Scientist: The target is a DUF3632 domain-containing protein from Actinoplanes.

Target sequence: MIELARYLRDEVPLADTVAAFAGDEDRLWPAWQAVVAAAVAGGDTDRDRLVALLVALGESGRAWFGAVLRESWDVYCPPEGSAADWARLNDFAARLTAAGIDFLTYAVWTLRDALESTGTVPPDLRPAVAPWFEHCGRMLHDACAAGEQRPYTAVGAFAAREGVPGPGFSVARWDFWQRRRA

Starting minibinder: MSFRIYRLFYEKSEVMFEIFEKNGHNVEAAEEAMKEFLSELGVSPEDAEELLKMFRRRIRRYFER

Predicted starting complex, target first:
Amino acid sequence: MIELARYLRDEVPLADTVAAFAGDEDRLWPAWQAVVAAAVAGGDTDRDRLVALLVALGESGRAWFGAVLRESWDVYCPPEGSAADWARLNDFAARLTAAGIDFLTYAVWTLRDALESTGTVPPDLRPAVAPWFEHCGRMLHDACAAGEQRPYTAVGAFAAREGVPGPGFSVARWDFWQRRRA
Amino acid sequence: MSFRIYRLFYEKSEVMFEIFEKNGHNVEAAEEAMKEFLSELGVSPEDAEELLKMFRRRIRRYFER
């Protein structure tokens, strides 16, 4: 049994928690679900501690985490999930990305849905925007300045009608995001 | 969702996306062909419904207009 709640309360050291994240998919899949649930339910400190855990595990220790996070993008997104839960999930992914565990494509999905899809920014999607700029603003800017390409980064319908080129990152897309999120 | 269903989706998804493409990116038009494909491979009707739910969620992200 992985003692995640005790780690978050600082009752178990990081190293011991890392050691506890061992096993096959039957152990790890629910453990990753618990990590995501804790990130969504908790505060800034909880998300920082969970990021530290994921970083300490290393790439080999994170088997299936990316898959669970991907499914979480469907589970927690409004209208299925609340705006507040969605914002905290996006905050967690942004913190992971800033720490070098790359989920920047997920930023594009969140920004597309909130800022690029319709003329009015949907109120239940807006709170998830700020965490990406808070934690990954420089990274997003640099990707846009470089014209970085990534799969599945098509531009939303409203932004396309406004002349934003896609897919991928671009200066025009960066400028569009700044206008829409203000 | 369980790891078993995730693994099953991972194994079948490429062909499901090919069926989707052949049906003009219309999930309703593709649904019967996907069910037939999954049935021919021995996937239970219950599991097939779960795979179709996952598929619909995925295309919301991949094919924005």

Colleague: The structures and changes in binding discussed here are all computed, not measured.

Scientist: Should I prioritize the binder edit E64P?

Colleague: Yes, predicted binding rises. In the binder's tail, E64 lies against target R112 but also near D113, another negative charge. Proline keeps the R112 contact and adds target A154, so it may help by removing repulsion and steadying the tail. This mutant becomes the parent.

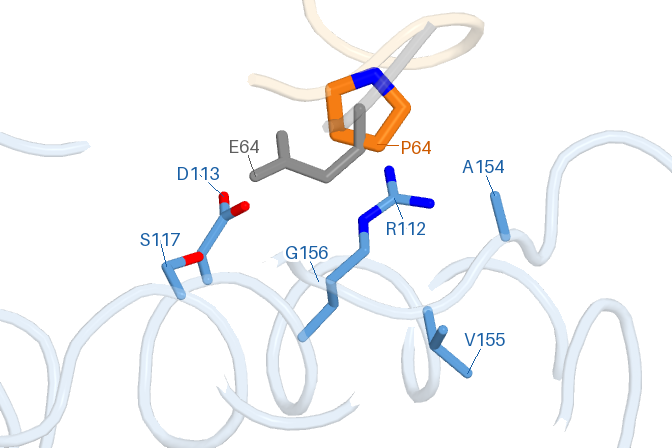
E64P near target R112, D113 and A154, with the old side chain gray, the new one orange and target residues blue. In every panel, a dashed line is a polar contact in that particular model; the description keeps to bonds found in a majority of the models.

Scientist: How would you summarise the effect of F3H+R60E+Y62R?

Colleague: Greatly reduced predicted binding, with no reliable placement on the target. In the parent, F3 in the first helix rests on target E25, W29 and W64, and Y62 in the third meets target W109 and Y152. R60 has no lasting contact. More polar replacements probably suit those aromatic patches poorly, but the edits can't be judged separately. The parent stays.

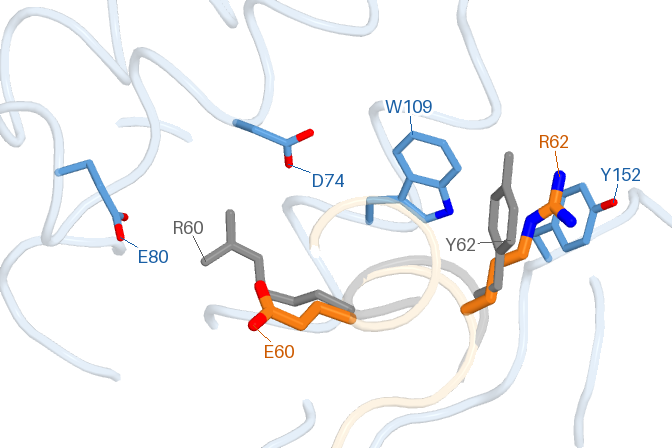
R60E and Y62R laid onto the earlier pose, near target D74, E80, W109 and Y152.

Scientist: Is Y6W+R65Q affinity-enhancing, reducing or neutral?

Colleague: Enhancing, by prediction, and both edits carry forward. Y6, in the first helix, sits against target W29, W64 and A67. Tryptophan keeps those and reaches E71 too, while the binder's last residue only grazes target A157 either way. The larger ring is the likelier explanation, though no mutant isolates it.

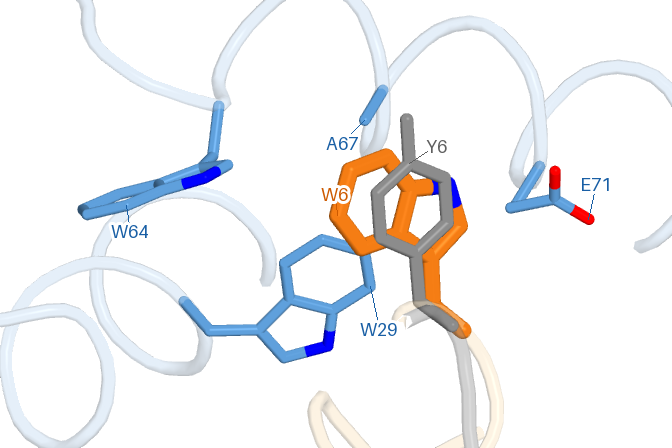
Y6W with target W29, W64, A67 and E71.

Scientist: I'm worried P64Y+Q65W might wreck binding. Should I be?

Colleague: Binding is predicted to worsen, so the parent stands. Tyrosine gives up proline's contact with target R112 and only brushes A154, and W65 finds no stable partner. Extra bulk seems to buy nothing in this tail.

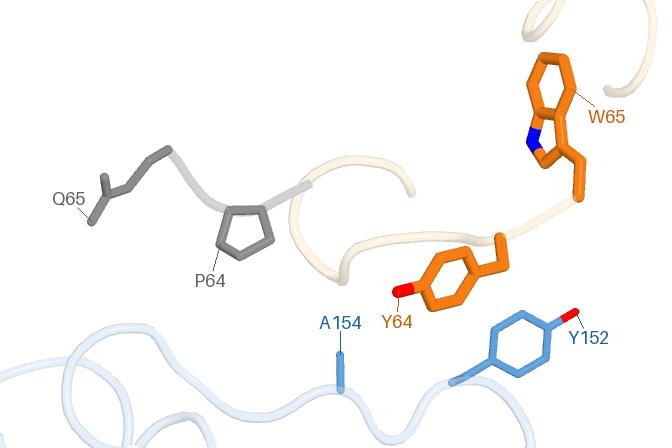
P64Y and Q65W near target Y152 and A154, with the old binder laid onto the new pose.

Scientist: Is Y10F worth prioritizing?

Colleague: Not on this parent. Predicted binding falls sharply, and no trustworthy pose emerges. Y10, in the first helix, has no persistent target contact, and the edit removes only a hydroxyl, so the contacts don't explain the drop. We keep tyrosine.

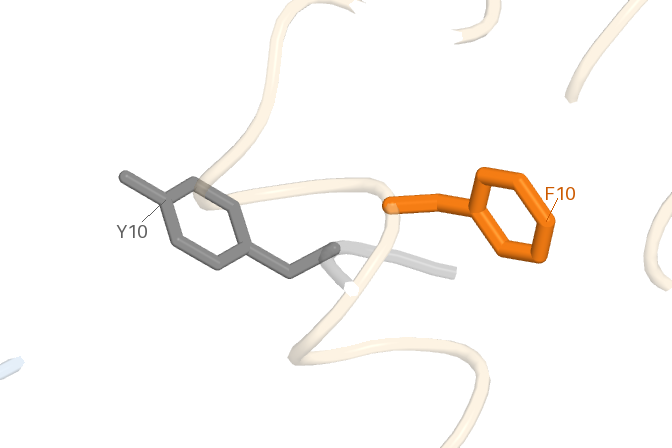
Y10F, with no target residue close enough to draw.

Scientist: What does R57Y do to binding?

Colleague: Predicted binding is essentially unaltered. Either side chain rests against target D74 from the third helix, and in the mutant, binder R58 gains a salt bridge to D74. Position 57 apparently doesn't need its charge, but the parent keeps arginine.

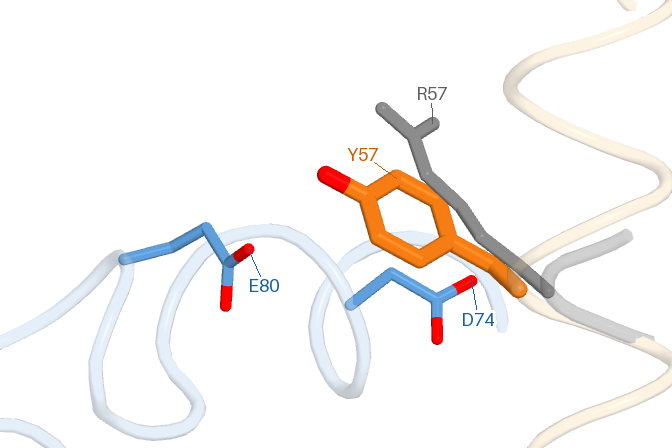
R57Y near target D74 and E80.

Scientist: How would you categorise F3S+W6K?

Colleague: Strongly affinity-reducing in the prediction, with no convincing bound arrangement, so neither edit stays. The parent's F3 and W6 both lie on target W29 and W64. Serine is small and lysine flexible and charged, so together they probably leave that aromatic surface poorly covered.

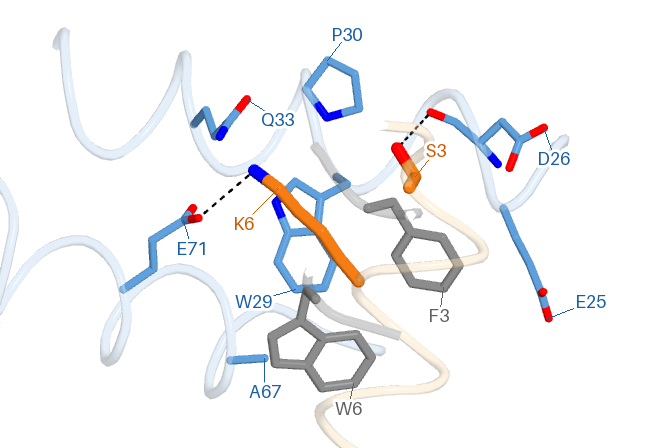
F3S and W6K near target E25, W29, A67 and E71.

Scientist: Should I worry that R61W will damage binding?

Colleague: No, it should enhance it. R61, in the third helix, touches target W109, hydrogen bonds to the W73 backbone and forms a salt bridge with D113, but sits near the positive R70. Tryptophan nestles against target W73, C77, W86, W109 and D113, hydrogen bonds to D74, and retains the backbone bond to R112. Binder R60 takes over the D113 salt bridge. This tryptophan-lined pocket seems to favor a broad ring over a charge. The mutant is our new parent.

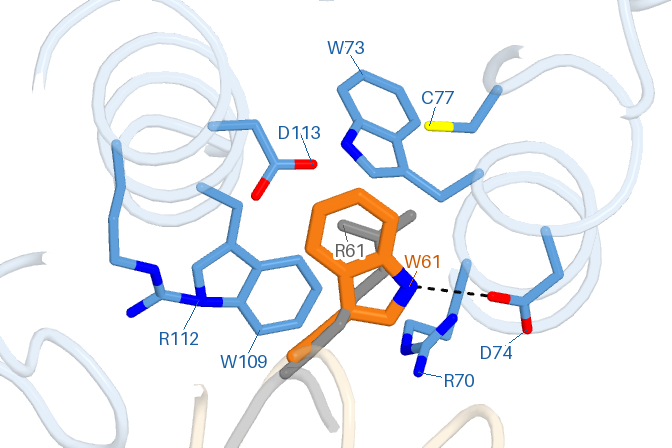
R61W among target R70, W73, D74, C77, W109, R112 and D113.

Scientist: Would you prioritize Y10F+E18D+W61Q?

Colleague: No, predicted binding falls steeply, and the binder has no dependable pose. Of these positions, only W61 holds steady contacts in the parent; Y10 and E18, both in the first helix, have none. Losing the ring is a plausible cause, but this mutant can't establish that. The parent stays.

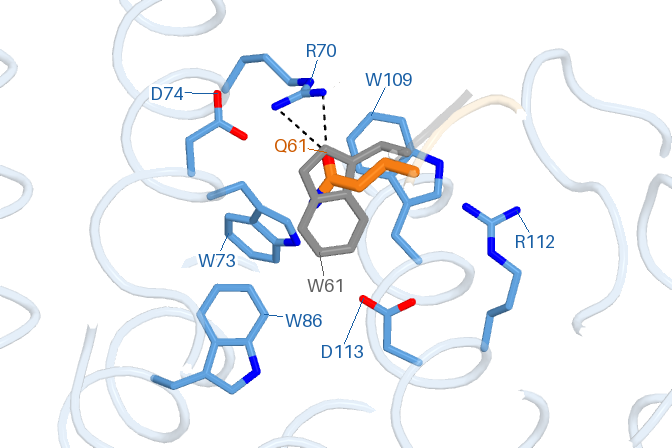
W61Q near target W73, D74, W86 and W109.

Scientist: And in summary, what does Y10F+W61Q do?

Colleague: It reduces predicted binding, so we leave it too. Glutamine keeps target W109 and the backbone bond to R112, and hydrogen bonds to R70, but loses W73, D74, C77, W86 and D113. Binder R60 also loses its salt bridge, and M1 its packing against target W29. F10 has no regular partner, so the underfilled pocket looks like the main cost.

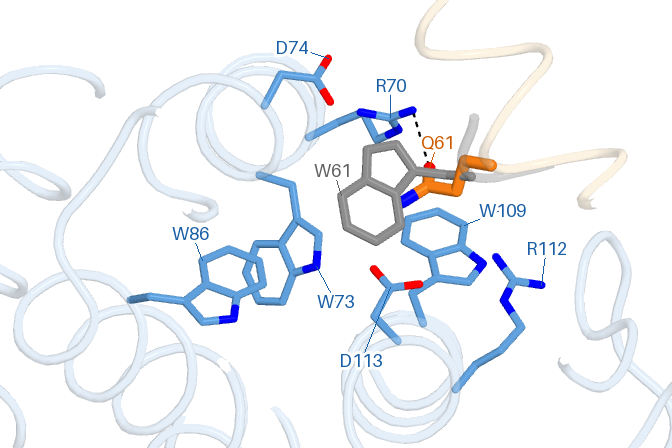
W61Q with target R70, W73, W86, W109 and R112.

Scientist: Which category does Y10F alone fall into on this parent?

Colleague: Affinity-neutral, as predicted here, and it isn't kept. Neither ring engages the target consistently. That points to W61Q as the liability in the previous mutant. It also casts doubt on the earlier collapse with Y10F, which may reflect that parent or an unstable prediction.

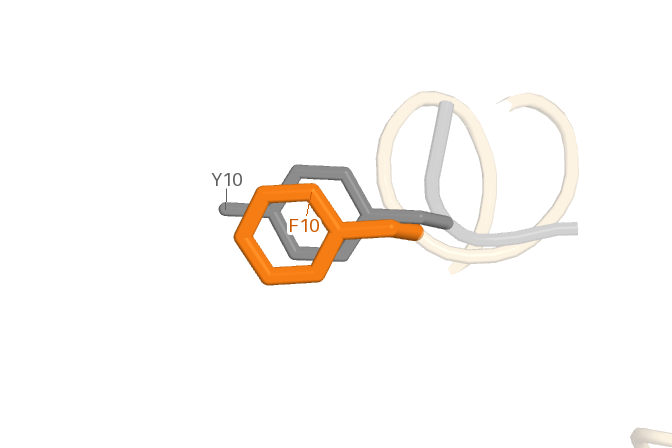
Y10F, with no target residue near enough to show.

Scientist: I'm worried about R7K+E18D+R58G. Should I be?

Colleague: No, binding is predicted to improve, and all three edits enter the parent. R58, in the third helix, has a salt bridge to target E71 but presses against the like-charged R70. Glycine gives up both and hydrogen bonds to R70 through its backbone. Binder Y62 now packs against R70 and hydrogen bonds to it, and W61 adds a backbone bond to target W109. K7 loses arginine's faint touch on target E25, and position 18 still has no steady contact. Making room for R70 may explain the gain, though R58G is never tested alone.

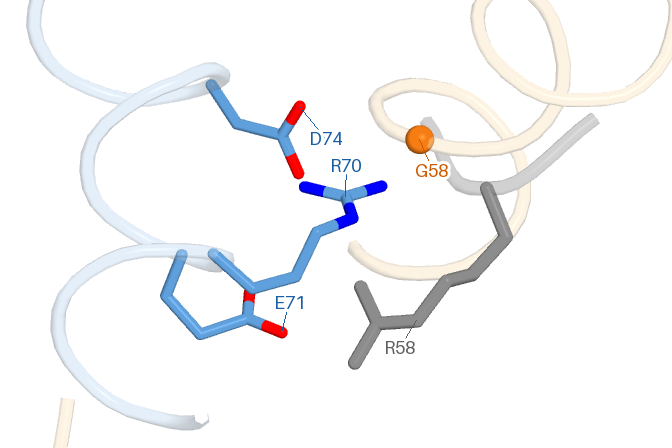
R58G beside target R70, E71 and D74.

Scientist: Should M1V+Y10F+W61Q be a priority?

Colleague: No, predicted binding drops a long way, and the parent stands. At the binder's N-terminus, valine keeps the backbone bonds to target W29 and Q33 and the contact with E71, but no longer packs against W29. Q61 retains only W109 and the R112 bond, while F10 remains unengaged. Binder R60 also loses its bridge to target D113, and Y62 its packing with R70. Weakening both ends of the interface probably compounds the loss.

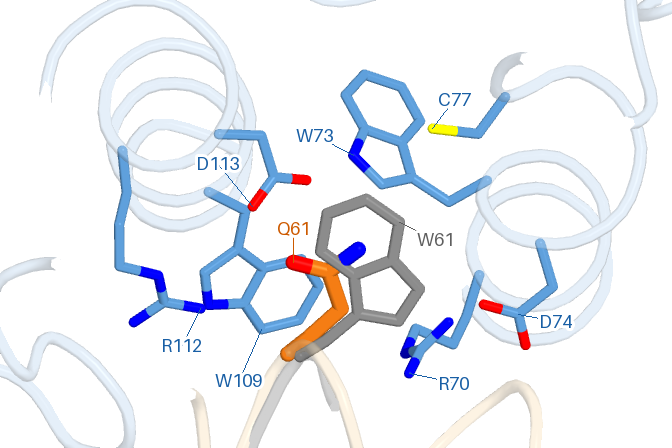
W61Q near target W73, D74, C77, W109 and D113.

Scientist: Can you sum up I59M?

Colleague: Reduced predicted binding, so isoleucine stays. Neither residue makes a lasting target contact from this third-helix position, yet the neighbors change. Binder R60 gains target C77 and the P78 backbone, but G58 and W61 lose their backbone bonds to target R70 and W109, and P64 loses A154. Methionine may subtly shift how the helix sits.

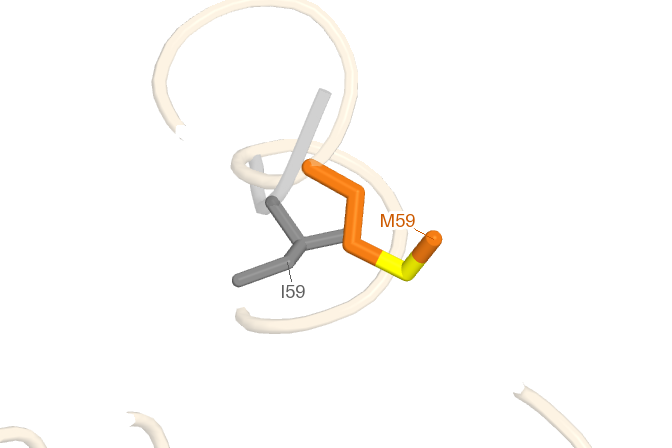
I59M, with no target residue within drawing range.

Scientist: Is I19E enhancing, reducing or neutral for affinity?

Colleague: Reducing, by prediction, and it isn't kept. Position 19, in the first helix, has no steady target contact either way. Binder F3 gains target D26, and W6 gains V68 and a hydrogen bond to E71, but M1 loses its backbone bonds to W29 and Q33 and its packing with E71. Replacing a hydrophobic residue with a charge may disturb the binder's own packing and displace its N-terminus.

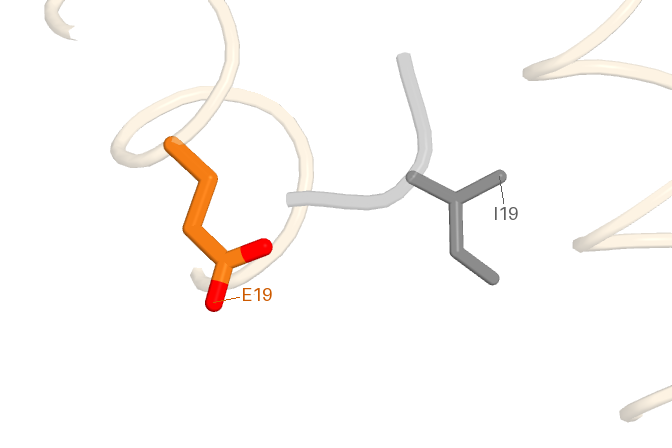
I19E, with the old binder laid onto the new pose and no target residue close enough to draw.

Scientist: Which design is best overall?

Colleague: The current parent, Y6W+R7K+E18D+R58G+R61W+E64P+R65Q. It is predicted to bind far better than the starting design, with a confidently modelled interface.

Final sequence: MSFRIWKLFYEKSEVMFDIFEKNGHNVEAAEEAMKEFLSELGVSPEDAEELLKMFRRGIRWYFPQ

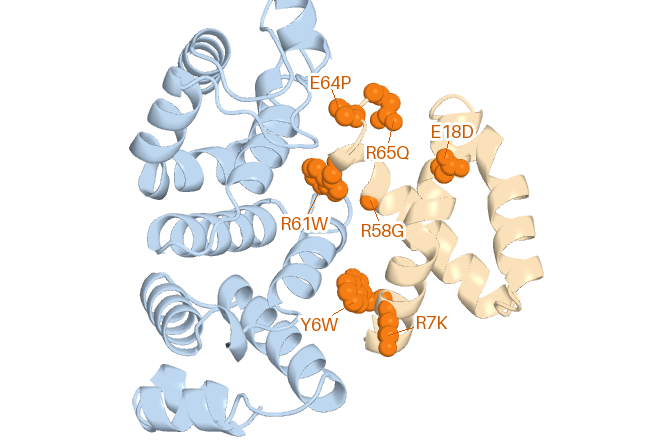
The final complex, with the target pale blue, the binder pale orange and side chains that differ from the start as orange spheres.

Scientist: So what does this target want from a binder?

Colleague: The predictions favor aromatic coverage of two regions. Binder F3 and W6 cover target W29 and W64, with M1 anchored alongside through its backbone. Binder W61 fills the pocket of target W73, C77, W86 and W109, while Y62 lies against R70, W109 and Y152. Around these, they favor proline at 64, arginine at 60 to pair with target D113, and glycine at 58, though those last two rest on combined edits and contacts. Position 57 accepts arginine or tyrosine.

They argue against small or polar replacements for the aromatic anchors, bulky rings in the tail, and probably like charges beside target R70 or D113. They also favor keeping binder I19 and I59, which seem to support the interface from outside it.